Engineer: The target is a general stress protein from Flavobacteriales: MGLFSSKEKEVFPWVKLTSSDQLHELIESSEAKPVVFFKHSTRCSISSMALNRFENKMNPQNCTCVYLDLLAYRALSAEIEQLMKVEHQSPQAILMNHHQVIYSATHSEIDASEIMNLI

The starting design is a 75-residue minibinder: SVAEERNRELKDFLKEILAYLKKKYREGINKPDVREDLEELRELLRNFKNDPTIDPKLVGFIRFLIRFAERMLAQ

Predicted structure:
């Protein structure tokens, strides 16, 4: 077995966002380490396609990657929109560093390489 | 250019969406899933339909995908 076979089995280390308290903790943690919030509609093939494209390119070592299930947690999505001042769309990626949104993109414009270049 | 790259990425994204919708059509339509796809396609159209940097042919492609999804829901 070659050196590269194990990469295809690795599960992406998502932090699942499920509560408002956790959201505020993650925003605070952006003072020490950048945080990307990925909003995903689990019933939607387009969101799943964008999620797969993101997972395939993103190196999560220097960024906390946070996953939001939009169907289960619509209230959290609304809270993110209010706190971060980014109009909600799905799929959407929002990168936060030092309590500031420094990147946001939707659909085809979500680019993990651009996110990595900003951190 | 930035506009050329945006159009290339959008085109590739739309081709992938079409392939996925065709697959779902062949394998069995799940209407709740298609409704979610349709909502996201309508967001995409809203984002680009009046953007002068986006190729009008790609806006037409988005409209075609919307019609395709609507036909799947009408089955």
């Amino acid at each position: 077995m070659g050196l590269f076979s194990s990469k295809e089995k690795e599960v992406f280390p998502w932090v699942k966002l499920t509560s408002s308290d956790q959201l505020h903790e993650l925003i605070e943690s952006s003072e020490a380490k950048p945080v990307v919030f990925f909003k995903h509609s689990t019933r939607c093939s387009i969101s799943s396609m964008a999620l797969n494209r993101f997972e395939n390119k993103m190196n999560p070592q220097n960024c906390t990657c946070v996953y939001l299930d939009l169907l289960a947690y619509r209230a959290l999505s609304a809270e993110i929109e209010q706190l971060m001042k980014v109009e909600h769309q799905s799929p959407q990626a929002i990168l936060m560093n030092h309590h500031q949104v420094i990147y946001s993109a939707t659909h085809s414009e979500i680019d993990a390489s651009e996110i990595m270049n900003l951190i | 250019s930035v506009a050329e790259e945006r159009n290339r990425e959008l085109k590739d994204f739309l081709k992938e969406i079409l392939a996925y919708l065709k697959k779902k059509y062949r394998e069995g339509i799940n209407k709740p899933d298609v409704r979610e796809d349709l909502e996201e396609l309508r967001e995409l159209l809203r984002n680009f339909k009046n953007d002068p940097t986006i190729d009008p042919k790609l806006v037409g492609f988005i409209r075609f995908l919307i019609r395709f999804a609507e036909r799947m829901l009408a089955q």

What does the site look like?

Analyst: Binder helix 1 lays Phe13 and Ile17 against target Ile46 and Met49, while its Arg6 and Glu9 form salt bridges with target Glu109 and Arg53. Helix 2 offers a largely polar face, running from target Arg43 and Ser45 to the loops bearing Glu87, Ser90 and His107. All structures here are computer models, and the binding effects are predicted from them, not measured.

Engineer: Each step is compared with the template, the best design so far. Is binding diminished with Asn30Trp and Glu36Ala?

Analyst: No, predicted binding is about the same, and the template stays. In a binder loop, Asn30 grazes target Arg43, while tryptophan finds no lasting contact. On helix 2, Ala36 still touches target Cys44 but gives up Arg43 and a hydrogen bond to Ser41. Binder Asp33 also loses its salt bridge to target Arg43, so these contacts seem dispensable here.

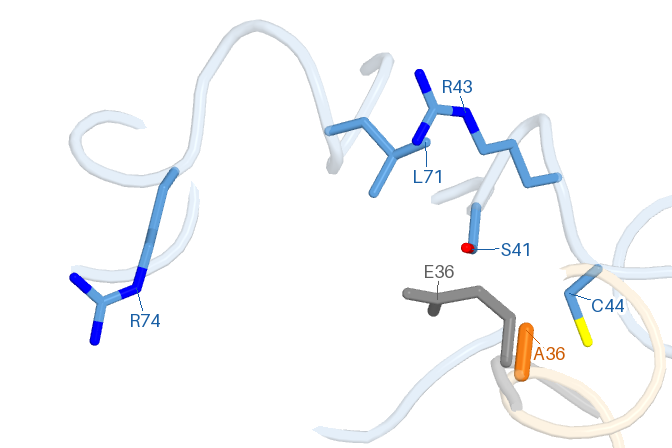
Glu36Ala near target Ser41, Arg43 and Cys44, with the old side chain gray, the new one orange and target residues blue. These views use one predicted model apiece and draw its polar contacts as dashes; only those that persist from model to model count as bonds in the text.

Engineer: Choose one label for Arg6Tyr with Phe13Tyr: beneficial, detrimental or neutral.

Analyst: Detrimental, and strongly so in the prediction. On helix 1, Arg6 pairs with target Glu109, and Phe13 nestles among target Ile46, Met49, Arg53, His107 and Ser108. The variant cannot be placed reliably. The lost charge or the added hydroxyl at position 13 could each be responsible.

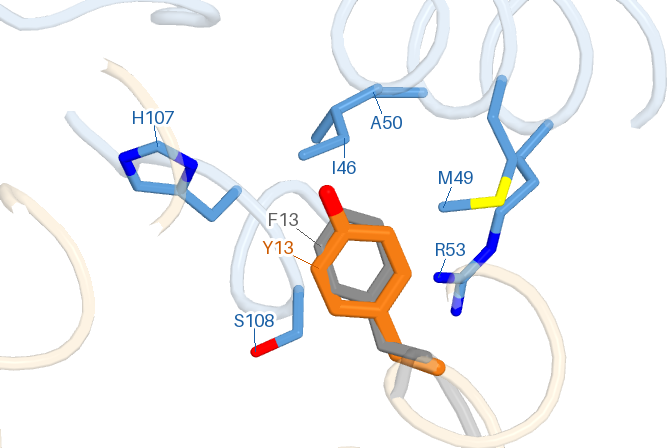
Phe13Tyr, overlaid on the template's pose, among target Ile46, Met49, Arg53 and His107.

Engineer: Glu43Phe with Asn47His: good idea or bad idea for binding?

Analyst: Bad idea; predicted binding drops. On helix 2, Glu43 hydrogen-bonds to target His107 and the Ser90 backbone, and Asn47 to target Gln89. Phe43 merely rests against His107, and His47 brushes target Glu109. Neighboring contacts are both gained and lost, but the missing hydrogen bonds are a plausible cause.

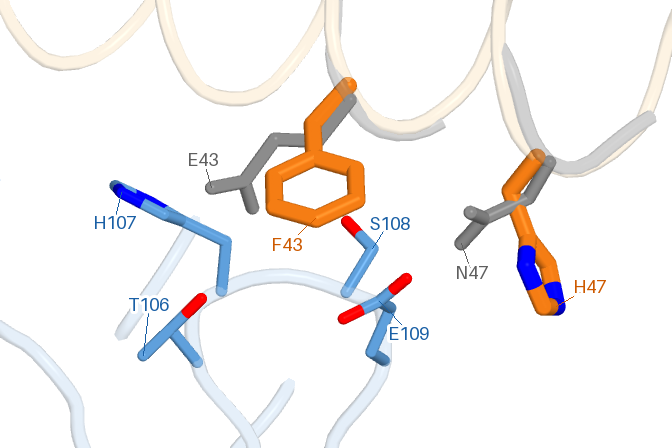
Glu43Phe and Asn47His beside target Thr106, His107, Ser108 and Glu109.

Engineer: Which binds more tightly, the Arg46Met variant or the template?

Analyst: The template, by a wide predicted margin. Arg46 on helix 2 forms a salt bridge with target Glu87. Methionine is long but uncharged, and no dependable binding arrangement emerges, suggesting that the charge pair helps position the helix.

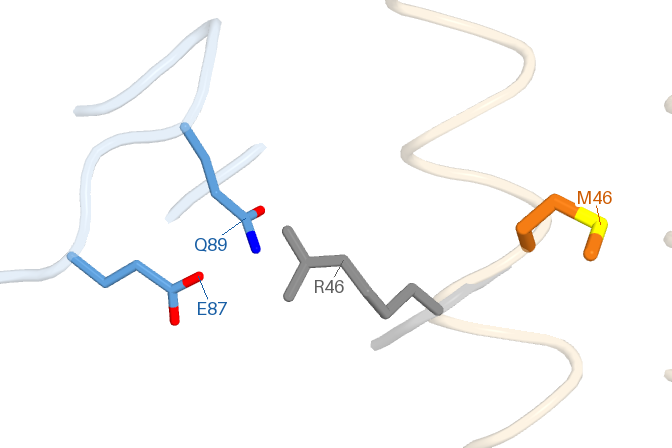
Arg46Met, overlaid on the template's pose, near target Glu87 and Gln89.

Engineer: Would Glu39Lys with Leu44Met be preferred over the template?

Analyst: Yes, it is predicted to bind far better, and it becomes the template. Both mutations lie on helix 2. Position 39 has no stable target contact either way, and Met44 leans on target His107 as leucine does. Flexible methionine may fit better, or the charge reversal may help, but the contacts neither explain the gain nor assign it to one mutation.

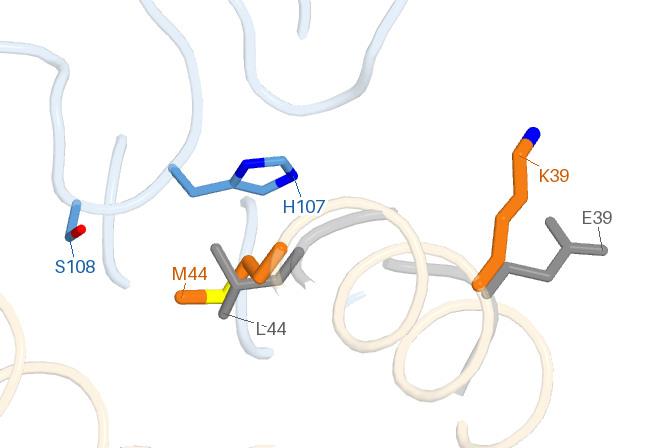
Leu44Met and Glu39Lys with target His107 and Ser108.

Engineer: Is binding diminished in the Asp12Trp variant?

Analyst: Yes, the prediction has it diminished. Asp12 on helix 1 just reaches target Arg53, whereas tryptophan settles on nothing in the target. Binder Glu16 also loses its salt bridge to that arginine, so this edge may benefit from the negative charge.

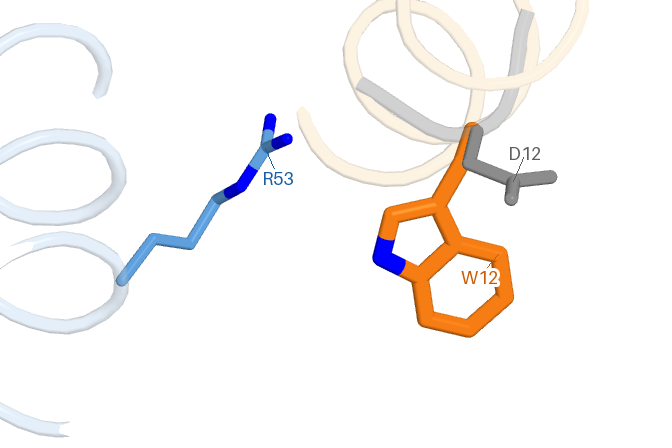
Asp12Trp near target Arg53.

Engineer: Is Asp37Ile beneficial, detrimental or neutral?

Analyst: Detrimental, with a large predicted loss. Asp37 on helix 2 hydrogen-bonds to the backbone of target Ser45, and the isoleucine variant has no trustworthy placement. A branched hydrocarbon cannot accept that bond and probably leaves the backbone without a partner.

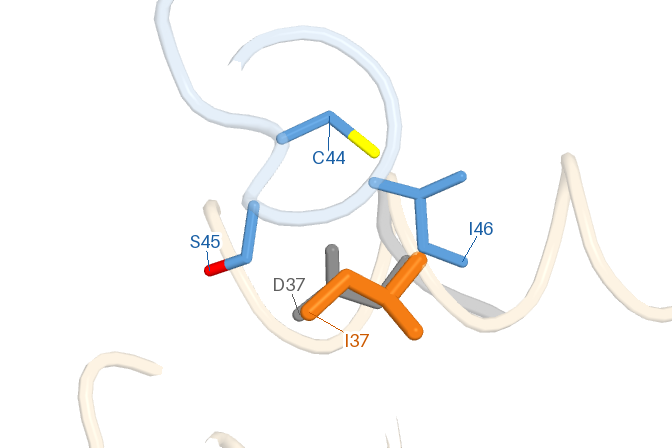
Asp37Ile, overlaid on the template's pose, beside target Cys44, Ser45 and Ile46.

Engineer: And Asp12Tyr, good idea or bad?

Analyst: Bad idea; computed affinity falls. Like tryptophan, tyrosine gives up the light touch on target Arg53, and binder Glu16 loses its bridge. Binder Pro32 also leaves target Arg43. Neither aromatic ring seems to find a useful surface here.

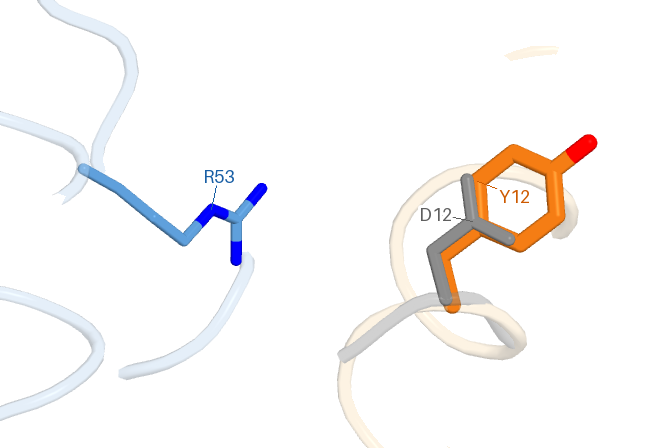
Asp12Tyr near target Arg53.

Engineer: Compare Asp33Glu with the template: which binds more tightly?

Analyst: The template is predicted to, by far. Asp33 on helix 2 lies against target Arg43 and forms a salt bridge with it. Glutamate keeps the charge, yet the variant's position on the target becomes uncertain. The extra methylene may spoil a close fit.

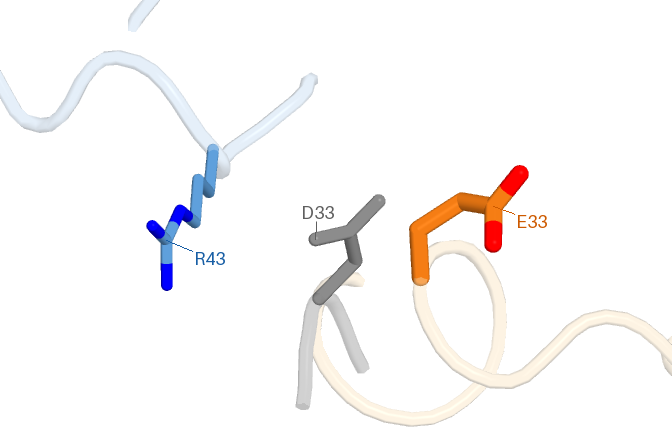
Asp33Glu beside target Arg43.

Engineer: Would Arg6Tyr alone be preferred for engaging the target?

Analyst: No, the template is expected to bind far better. Tyrosine cannot replace the salt bridge to target Glu109, and again no convincing complex appears. This mutation could account for the earlier loss alongside Phe13Tyr, whose own effect remains unknown.

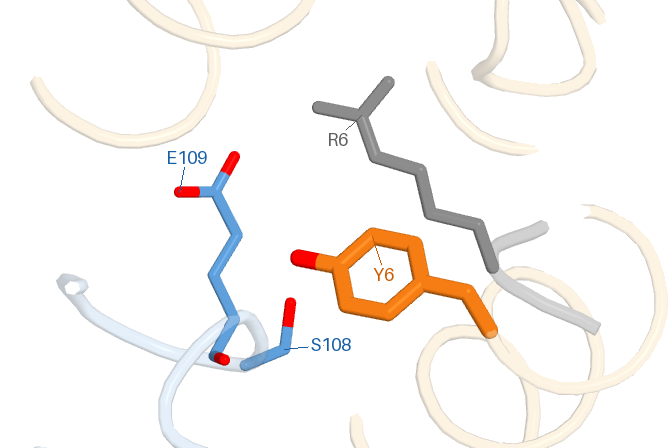
Arg6Tyr near target Ser108 and Glu109.

Engineer: Does Glu9Asn diminish binding?

Analyst: No, predicted binding is enhanced, and Asn9 joins the template. This helix 1 position trades its salt bridge with target Arg53 for hydrogen bonds to Arg53 and the target's Ser108 backbone. An amide can both donate and accept, which may outweigh losing that bridge and the one from binder Glu16.

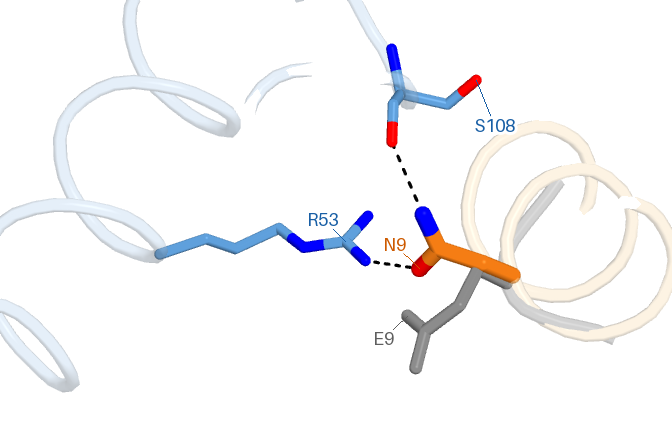
Glu9Asn with target Arg53 and Ser108.

Engineer: Which label fits Ile17Met with Glu40His: beneficial, detrimental or neutral?

Analyst: Detrimental; modelled binding is far weaker. Met17 on helix 1 keeps the contacts with target Ile46 and Met49. On helix 2, His40 still touches target Cys44, Ile46 and Ser90, but exchanges glutamate's hydrogen bonds to Ser47 and Ser90 for one to the Ser90 backbone. Elsewhere some polar contacts form, while binder Glu5 comes near the like-charged target Asp111. The ring may fit poorly, though neither mutation is isolated.

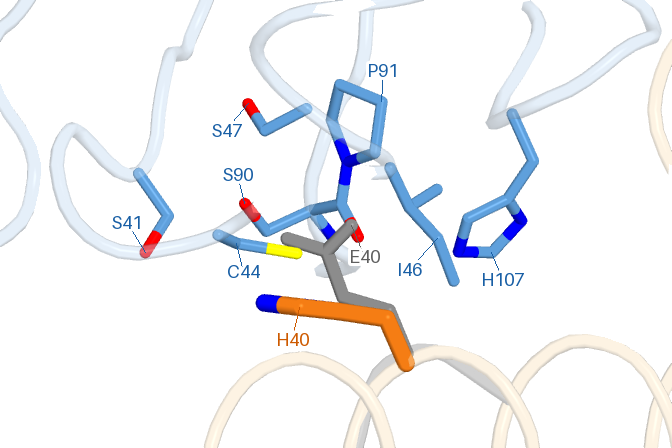
Glu40His among target Cys44, Ile46, Ser47, Ser90 and His107.

Engineer: Is Phe13Gln a good idea or a bad one?

Analyst: A bad one; predicted binding drops sharply. Phe13 fills a patch formed by target Ile46, Met49, Ala50, Arg53, His107 and Ser108. Glutamine gains a hydrogen bond to Arg53 but touches only that residue and Ser108, and binder Ile17 loses target Met49. A polar bond apparently cannot repay the lost hydrophobic burial.

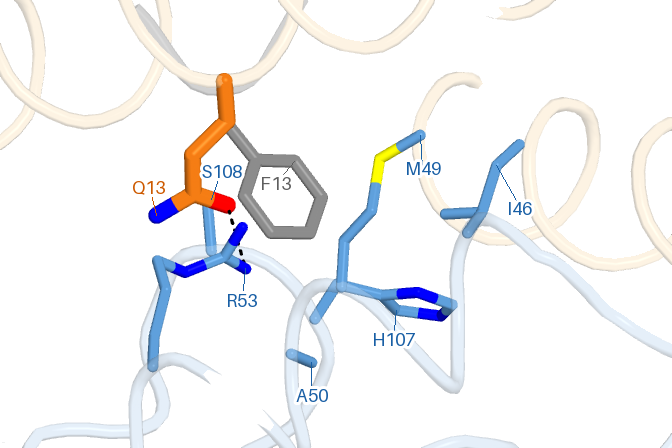
Phe13Gln among target Ile46, Met49, Ala50, Arg53, His107 and Ser108.

Engineer: Which holds the target more tightly, Asp33Ser or the template?

Analyst: Neither; they look equivalent in the prediction, so Asp33 stays. Serine replaces the salt bridge to target Arg43 with a hydrogen bond to its backbone, and binder Asp37 settles against target Ser45. Taken with Asp33Glu, this suggests that a short side chain matters more than charge here.

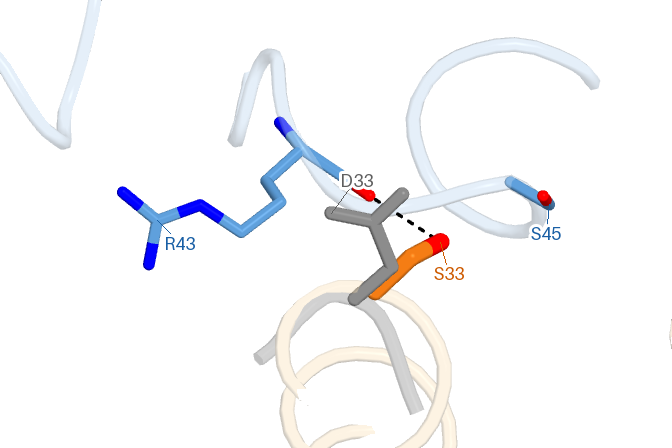
Asp33Ser near target Arg43 and Ser45.

Engineer: Would Glu40Ser be preferred over the template?

Analyst: Yes, it is predicted to bind better and is carried forward. Serine gives up target Cys44 and Ser47, keeps Ile46, and hydrogen-bonds to the Ser90 backbone. Both its side chain and its backbone also bond to target His107. Its small size may let helix 2 sit closer to these loops.

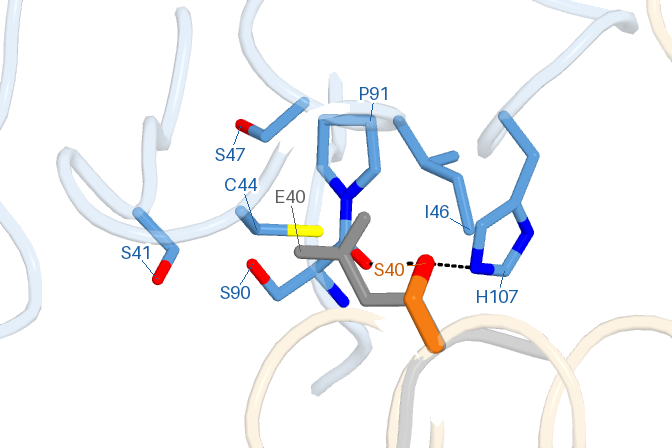
Glu40Ser among target Ile46, Ser47, Ser90 and His107.

Engineer: Is binding diminished with Asp37Asn?

Analyst: No, it is predicted to be undiminished, and the template keeps Asp37. Asparagine retains the bond to the target's Ser45 backbone, adds bonds to that serine's side chain and the Ile46 backbone, and fits against Cys44. However, binder Tyr20 loses target Met49, binder Lys24 loses target Ser45, and binder Ser40 loses its backbone bond to target His107. The changes may cancel.

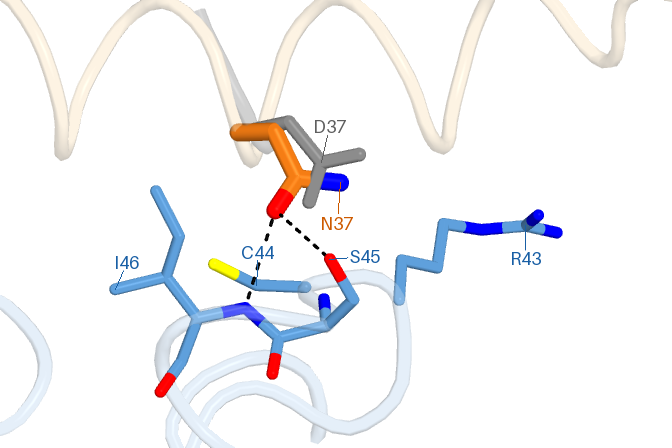
Asp37Asn beside target Cys44, Ser45 and Ile46.

Engineer: Beneficial, detrimental or neutral for Asn50Asp?

Analyst: Neutral, as computed, and it is not kept. Neither side chain engages the target steadily from this binder loop. Binder Phe13 loses touch with target Ala50, at no evident cost.

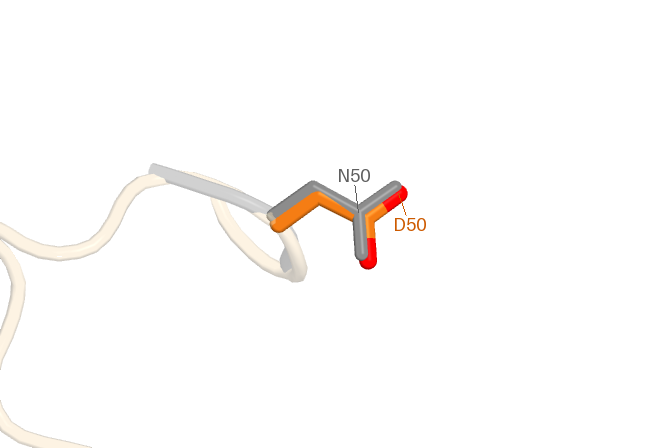
Asn50Asp, with no target residue close enough to draw.

Engineer: Asp33Glu with Glu43Tyr: good idea or bad?

Analyst: Bad idea; expected affinity falls. Glu33 only skims target Arg43 and Ser45, without the salt bridge. Tyr43 stays against target Gln89 and His107 but loses the hydrogen bonds to Ser90 and His107. Binder Asn9 loses its bonds too, although binder Asp37 gains a hold on target Ile46. Asp33Glu is already unfavorable alone, so tyrosine's share is unclear.

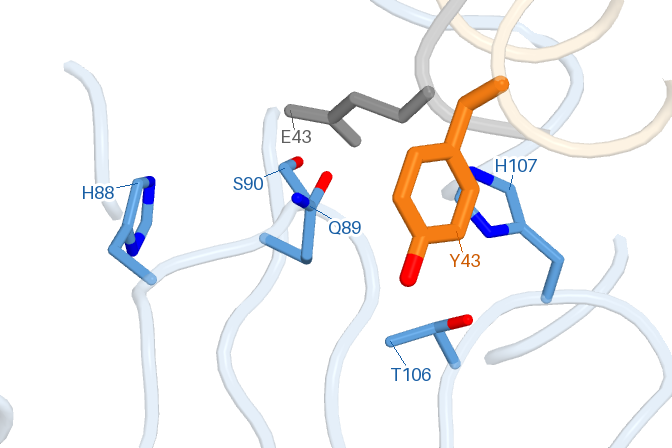
Glu43Tyr near target Gln89, Ser90 and His107.

Engineer: Compare Phe48Leu with the template: which binds more tightly?

Analyst: Neither; predicted binding is similar, and Phe48 stays. Its ring on helix 2 rests on target Glu109, while leucine makes no persistent contact. That packing seems to contribute little.

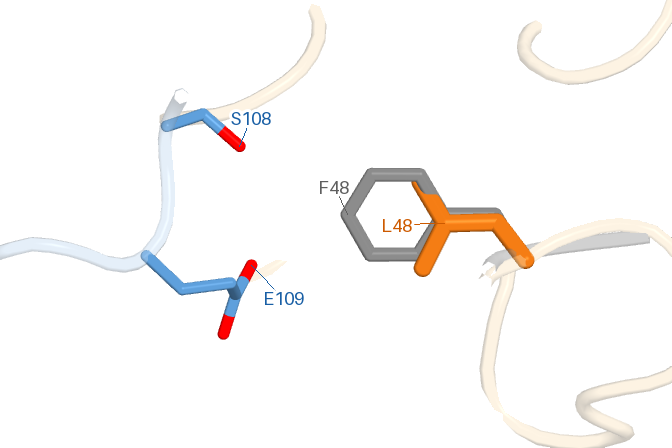
Phe48Leu near target Ser108 and Glu109.

Engineer: Which design ranks best overall?

Analyst: The one carrying Glu9Asn, Glu39Lys, Glu40Ser and Leu44Met. It is predicted to bind far better than the start, with a confidently modelled interface. Its sequence is: SVAEERNRNLKDFLKEILAYLKKKYREGINKPDVREDLKSLREMLRNFKNDPTIDPKLVGFIRFLIRFAERMLAQ

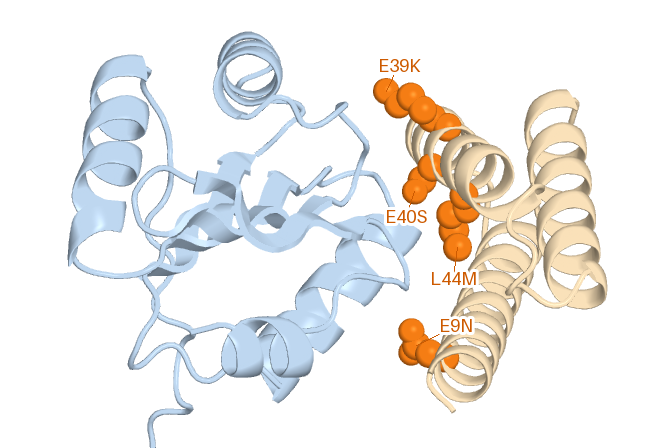
The whole final complex, with the target pale blue, the binder pale orange and the side chains that differ from the start as orange spheres.

Engineer: What does this target want from a binder?

Analyst: The predictions favor a hydrophobic center flanked by charge pairs. Binder Phe13, with Ile17 beside it, covers target Ile46 and Met49, while binder Arg6 and Arg46 meet target Glu109 and Glu87.

Around that center they favor compact polar side chains on the binder: asparagine at 9 for target Arg53 and Ser108, aspartate or serine at 33 for target Arg43, aspartate or asparagine at 37 for the target's Ser45 backbone, and serine at 40 for target Ser90 and His107. Binder Lys39 and Met44 are favored as a pair. Binder Glu43 looks worth keeping, though that evidence comes only from combined mutations.

They disfavor replacing either arginine with the uncharged residues tried, along with glutamine at 13, isoleucine at 37, glutamate at 33 and large aromatics at 12. Binder positions 30, 36, 48 and 50 appear more forgiving.